The target is a nuclear transport factor 2 family protein from Roseobacteraceae: MDKKSIILDFLNAALGDPGDFDLGRYFTEEATFCGPVTGGQIIPMMEWVEFKLVVQGLVGPSSFEVMNAIEQDDWISMRIRISAKCLSTAEMIVAYDCLMARFEGDRIAEYIGHMDYFTFFQDLGLIPPGSLHACLSGQRMVWE

The starting antibody Fv, numbered sequentially along each chain, is: VH: EVTLKESGPALVKPTQTLTLTCTFSGFSLLAYFLGIGWIRQPPGKALEWLANIWHRDLKFYNPSLKNRLTISKDTSKNQVVLTMTNMDPVDTATYYCARGIAILLNVWGQGTMVTVSS VL: DIQMTQSPSSLSASVGDRVTITCLASEDLDPKLAWYQQKPGKAPKLLIYAAFRLYSGVPSRFSGSGSGTDYTLTISSLQPEDFATYYCQQAYSYSITFGGGTKVEIK

The two are predicted to dock like this:
Amino acid sequence: MDKKSIILDFLNAALGDPGDFDLGRYFTEEATFCGPVTGGQIIPMMEWVEFKLVVQGLVGPSSFEVMNAIEQDDWISMRIRISAKCLSTAEMIVAYDCLMARFEGDRIAEYIGHMDYFTFFQDLGLIPPGSLHACLSGQRMVWE
Amino acid sequence: EVTLKESGPALVKPTQTLTLTCTFSGFSLLAYFLGIGWIRQPPGKALEWLANIWHRDLKFYNPSLKNRLTISKDTSKNQVVLTMTNMDPVDTATYYCARGIAILLNVWGQGTMVTVSS
Amino acid sequence: DIQMTQSPSSLSASVGDRVTITCLASEDLDPKLAWYQQKPGKAPKLLIYAAFRLYSGVPSRFSGSGSGTDYTLTISSLQPEDFATYYCQQAYSYSITFGGGTKVEIK
């Protein structure tokens, strides 16, 4: 399988059907993850599997469409449109992820996911509508 | 392998301050989705959440106990510390630390029994 | 604070029985509810999250259901290792609260 197909197969296995996901099929034993949710830290990919539980509590099975793909040497970069049903509202939401992955053979050794969580949480109703606009205008949001 | 272990005194006198340390391994408390929570359980009674701490010192406390609790972390030592002031015999319980994925508590320490008596 | 009411407080059952435990919340949880199993002298273990999703390694005889304020944990065929106390936890608010627990005992 080419790099694009391996990543799509992984995403569908992990976020389309949570029942029989096998990390070792797609990732090297020492594979790492980095993204906005890691606070800039590089973590073992196994910890991403734990994070996946959070997503599965918020949305139903996700579907993926490749918008852009650029490949060089062992690396692929992809921009992906993600569609999922919000579990609390039943509304379909769309989000975008920009990922980079480095392969060692047919397995991913480094996975960098940079999803737009601000828009994602806003569309799920977890961040108030208009929050991005408020922040761009310099307004301070506070807990009540 | 992810592990957590509670340490601190087994016996505390009324009015004293309890200090408990959670030492963890197998993960880094720097990812935004990971945190450490403290939960207690009096003998034969239900679980009661006390506090949790996440990245960049984001902290939440049980509202009924917030004036008595302080949670802090030292990520260089893989430790989270809970202090609870003005201990009373009703605070006698097993105290657990647990790793949270968001607010789901997926890995727990073995717990440590704290008895409050004169 | 979200109040969690769990029922029954205890029950007796035989191996092979279907067991149902109920958790009632004081407000809509937007099915953000978790179930934990605790055996005597041990720490709790996560069983179910998001009301119906099985945590990794949990046997398929466990299932969860419910929405709004009413939630149910079901064990389809009780096994000897399932005799334990079960707790629900609301996962909706930062102020985490647990139900009072349901002790499942051998009949």

All structures and effects on binding described here are computed, and none has been measured.

## Candidate 1

With heavy F27->Y, Y32->H, R99->N and I101->H, the design ranks far lower than the starting sequence, which remains the parent sequence. In the parent, heavy R99 forms a salt bridge with target E50, heavy I101 rests against the same glutamate, and heavy Y32 pairs its backbone with that of target V37. Heavy F27 only grazes target E47. The candidate cannot be placed reliably on the target. Loss of the salt bridge is a plausible cause, but no mutation is isolated.

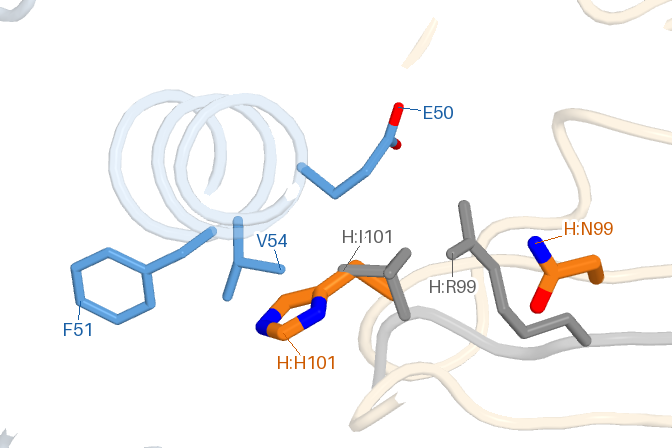
Heavy I101->H and R99->N beside target E50, F51 and V54, with old side chains in gray, new ones in orange and target residues in blue. The close-ups each come from a single predicted structure, whose polar contacts are dashed; the description keeps to bonds found in a majority of the models.

## Candidate 2

Heavy Y32->R and R99->I, together with light D30->S and Y94->H, give a much poorer predicted binder. Besides removing the charge that pairs with target E50, they replace the heavy Y32 side chain at target V37 and G39, the light aspartate hydrogen-bonded to target S88, and the light tyrosine against target W143. The modelled complex is too uncertain to show what the replacements do.

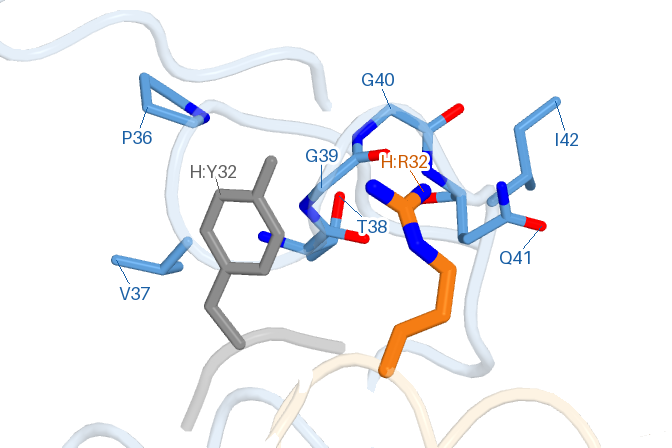
Heavy Y32->R, superimposed on the parent's pose, beside target P36 through I42.

## Candidate 3

Heavy R99->Y alone is far inferior by the score. Tyrosine can donate a hydrogen bond, but it lacks the positive charge that arginine offers target E50, and no dependable binding arrangement emerges. Since the asparagine and isoleucine candidates behave similarly, the salt bridge probably anchors the interface.

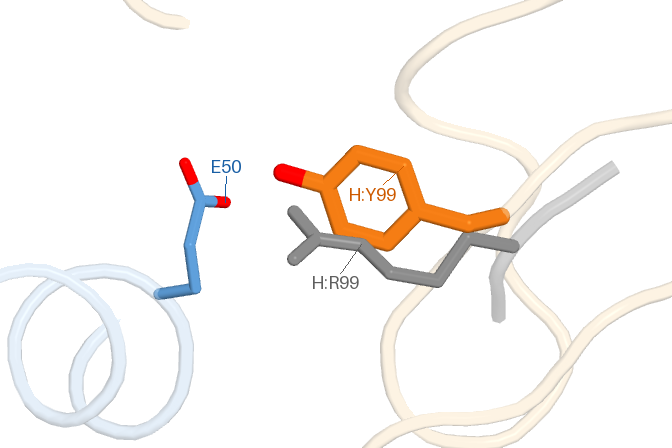
Heavy R99->Y beside target E50.

## Candidate 4

The modelled interface improves with heavy W54->Y, heavy I101->V and light P31->H, and this candidate becomes the parent sequence. In CDR-H3, the smaller valine keeps the contact with target E50 and adds target L53. The other mutated positions have no persistent target contact before or after. Meanwhile, heavy F33 loses target I43 and light Y94 loses target W143. Valine may sit better against the target helix, although its contribution is not separated from the others.

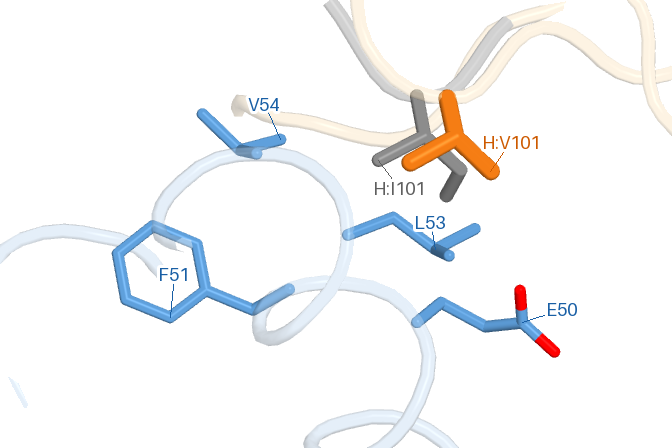
Heavy I101->V among target E50, F51, L53 and V54.

## Candidate 5

Heavy S28->R, L34->Y and R56->L with light A50->E leave the ranking about unchanged and are not kept. Heavy Y34 adds a hydrogen bond to target E47, which the leucine only touched, and reaches target E50. Light E50 settles against target G57 and L87, and light K32 gains a bond to the G57 backbone. However, heavy position 28 loses its backbone hydrogen bond to target E47, and heavy V101 loses target L53. Heavy position 56 stays clear of the target. The gains and losses may cancel.

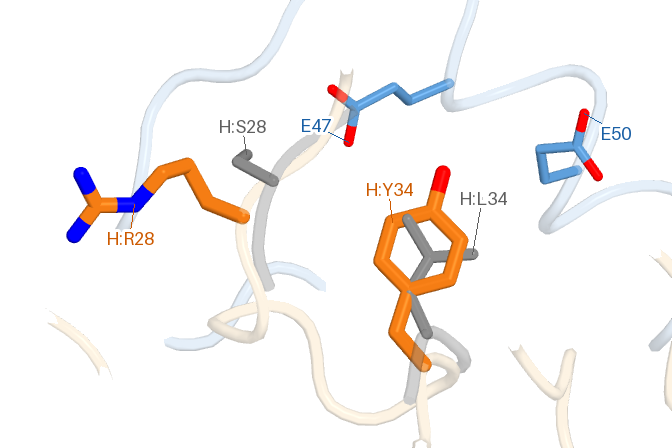
Heavy L34->Y and S28->R near target E47 and E50.

## Candidate 6

Combining heavy L30->K and A31->P gives a comparable predicted binder, so the parent sequence stands. Lysine lies against target Q41 as leucine does, and proline, like alanine, only brushes target V37, T38 and I43. Elsewhere, heavy F33 regains target I43 and light A50 closes on target G57, while heavy V101 loses target L53.

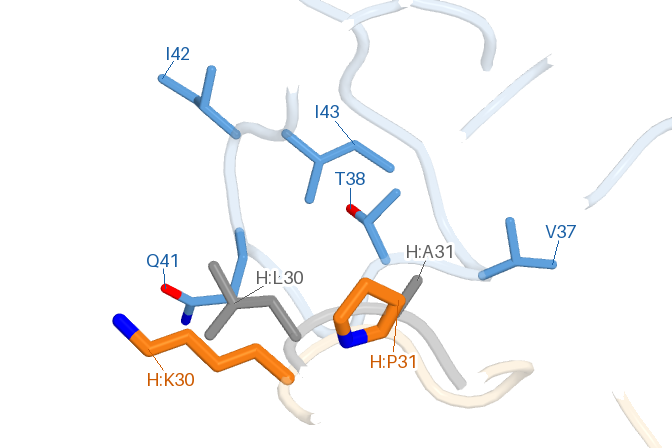
Heavy L30->K and A31->P with target V37, T38, Q41, I42 and I43.

## Candidate 7

Heavy L30->K, now paired with heavy I103->L, ranks higher, and both mutations are carried forward. The lysine extends its contact from target Q41 to I43, a nonpolar neighbor that suits its long aliphatic stem. Heavy position 103 makes no lasting target contact with either side chain. The broader packing may help, but the lysine brings no net gain alongside A31->P, so an indirect effect of heavy L103 remains possible.

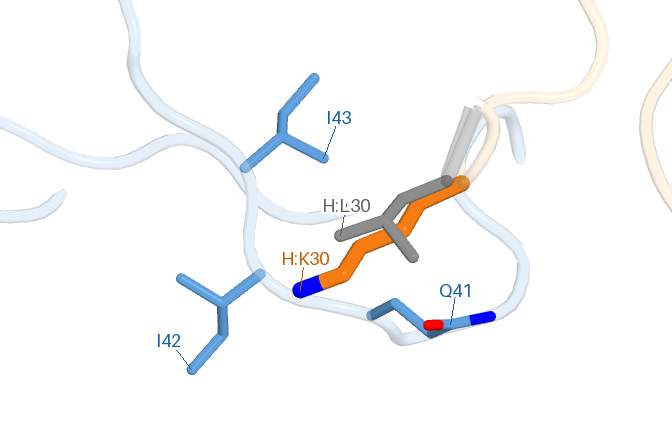
Heavy L30->K beside target Q41, I42 and I43.

## Candidate 8

With light D30->K, the modelled interface deteriorates. Lysine still touches target S88 but loses the hydrogen bond made by aspartate, and heavy L34 no longer meets target E50. This target loop appears to prefer a short hydrogen-bond acceptor to a long cationic side chain.

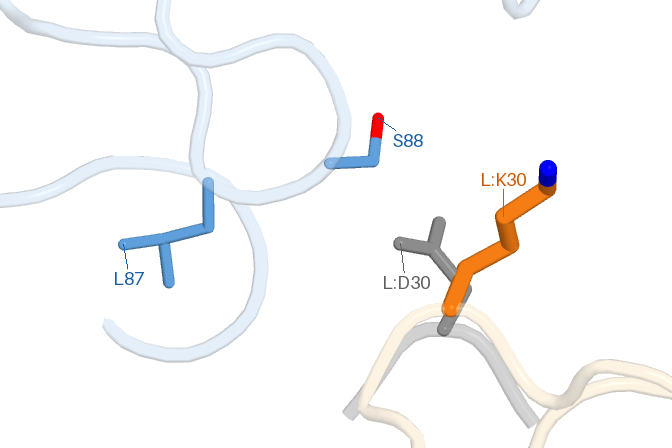
Light D30->K beside target L87 and S88.

## Candidate 9

Heavy A31->P and I36->V with light D30->I and K32->Q rank far below the parent sequence. Isoleucine touches target S88 without the hydrogen bond, and proline trades alanine's packing against target T38 for glancing contacts. Heavy position 36 stays outside the interface. Nearby, heavy S28 loses its bond to target E47, heavy K30 loses target I43 and heavy F33 loses target E50, suggesting a shift in CDR-H1. Light Q32 does gain a hydrogen bond to the target G57 backbone, but any benefit is outweighed.

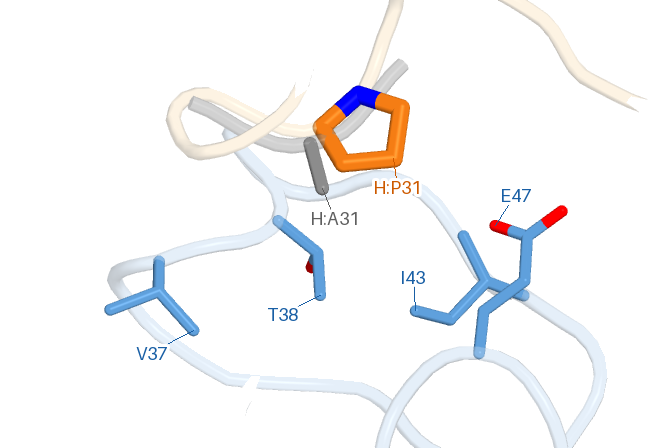
Heavy A31->P with target V37, T38, I43 and E47.

## Candidate 10

Heavy S28->T is roughly equal to the parent sequence by the score and is not retained. Both residues bond to target E47 through their own backbone, which probably explains why an added methyl group matters little.

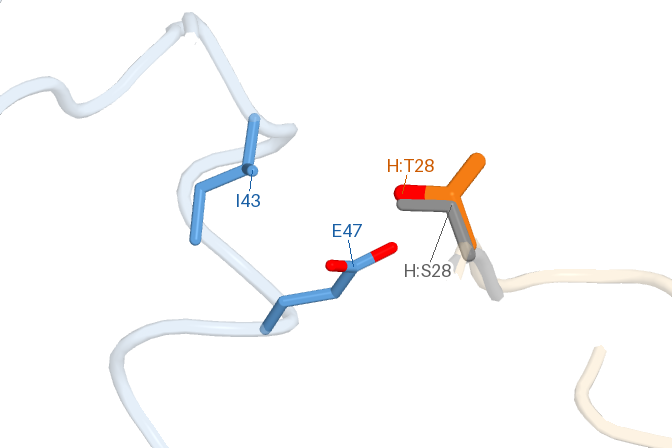
Heavy S28->T near target I43 and E47.

## Candidate 11

Heavy S28->T, H55->A and L58->V with light K32->Q yield a better predicted binder, which becomes the parent sequence. The threonine now supplements its backbone bond to target E47 with a side-chain hydrogen bond. Light Q32 bonds to the backbone of target G57, whereas lysine only skims target L58 and S88. Heavy A55 gives up a marginal contact with target Q41, and heavy position 58 remains out of contact. The new bonds are a reasonable explanation, although S28->T alone is neutral and K32->Q is never tested alone.

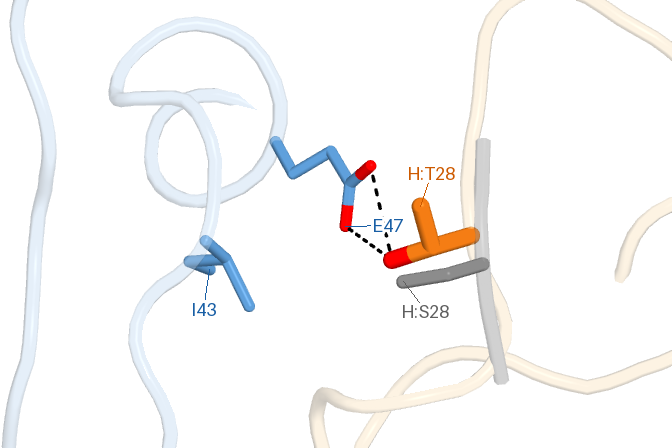
Heavy S28->T in this combination, with target I43 and E47.

## Candidate 12

Under heavy Y32->F, F33->S and A102->P with light R53->F, the modelled interface deteriorates sharply. In the parent, heavy F33 nestles among target V37, E47, E50 and F51, a space that serine is too small to fill. Light R53 bonds to the backbone of target Q56 and V59, which a phenylalanine side chain cannot do. Proline may also constrain CDR-H3 near target V54. No trustworthy complex is obtained, so these explanations cannot be distinguished.

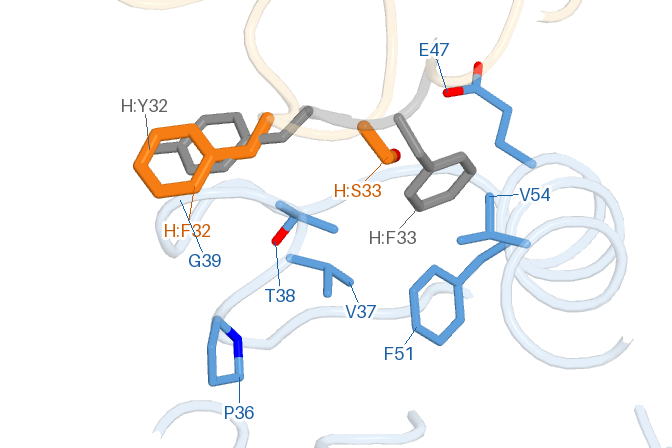
Heavy Y32->F and F33->S with target P36 through G39, E47, F51 and V54.

## Candidate 13

The single mutation heavy R56->E is superior by the score and enters the parent sequence. Neither side chain at this CDR-H2 position makes a sustained contact with the target, so the contacts do not explain the benefit of reversing the charge.

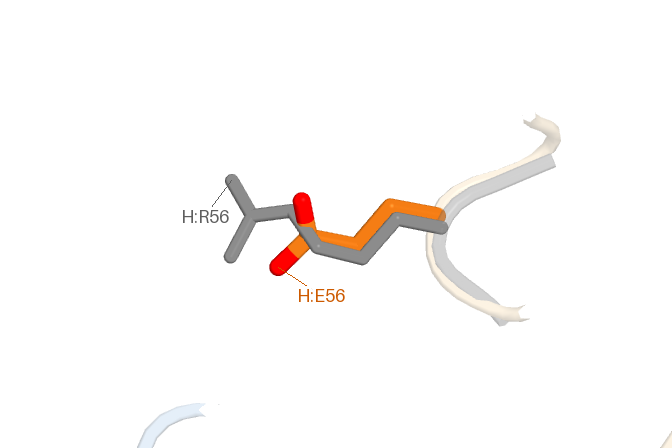
Heavy R56->E, with no target residue near enough to be drawn.

## Candidate 14

Heavy L34->Y and A102->S with light R53->G make a poorer predicted binder. Tyrosine adds a hydrogen bond to target E50, but heavy F33 and R99 lose their packing against that residue. Serine, like alanine, scarcely reaches target V54. Glycine removes the light arginine's bonds to the backbone of target Q56 and V59. Because L34->Y also occurs in a neutral candidate, the missing arginine is the likelier cause, though it is not isolated.

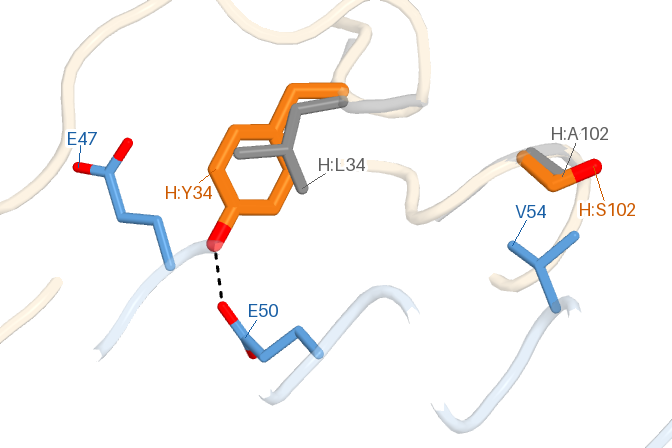
Heavy L34->Y and A102->S beside target E47, E50 and V54.

## Candidate 15

Light Y94->V ranks about level with the parent sequence and is not adopted. Neither residue steadily engages the target in this background, which is consistent with a tolerant CDR-L3 position.

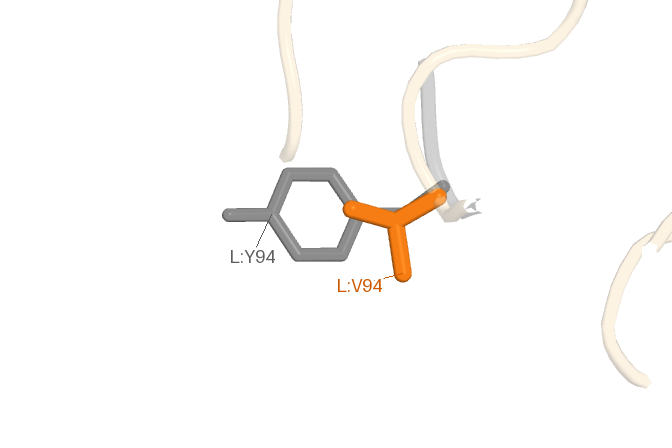
Light Y94->V, with no target residue close enough to appear.

## The resulting design

The best design overall is candidate 13, which ranks far higher than the start and has a confidently predicted interface. It carries heavy S28->T, L30->K, W54->Y, H55->A, R56->E, L58->V, I101->V and I103->L, and light P31->H and K32->Q.

Its sequence is: VH: EVTLKESGPALVKPTQTLTLTCTFSGFTLKAYFLGIGWIRQPPGKALEWLANIYAEDVKFYNPSLKNRLTISKDTSKNQVVLTMTNMDPVDTATYYCARGVALLLNVWGQGTMVTVSS VL: DIQMTQSPSSLSASVGDRVTITCLASEDLDHQLAWYQQKPGKAPKLLIYAAFRLYSGVPSRFSGSGSGTDYTLTISSLQPEDFATYYCQQAYSYSITFGGGTKVEIK

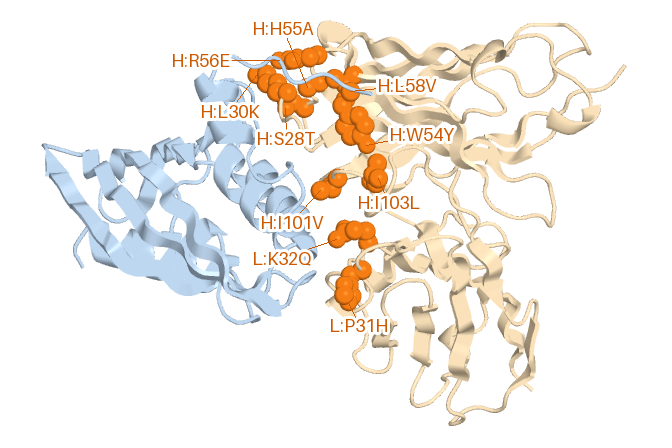
The final complex, with the target in pale blue, the binder in pale orange and side chains that differ from the start as orange spheres.

The predictions favor a binder organized around target E50 and its helix. Heavy R99 supplies the positive charge, heavy N106 a hydrogen bond, and heavy V101 compact nonpolar packing that extends to target L53. In CDR-H1, the favored pattern is aromatic heavy Y32 against the target loop at V37 and G39, aromatic heavy F33 between target V37 and F51, a small hydroxyl residue at heavy 28 facing target E47, and a long side chain at heavy 30 across target Q41 and I43.

On the light chain, the predictions favor tyrosines at 49 and 55 against target L53, hydrogen-bond donors at 32 and 53 for the target backbone at Q56, G57 and V59, and aspartate at 30 for target S88. Single mutations argue most directly against losing heavy R99 or reversing the charge of light D30. Shrinking heavy F33 and removing light R53 also appear unfavorable, although that evidence comes only from combined mutations.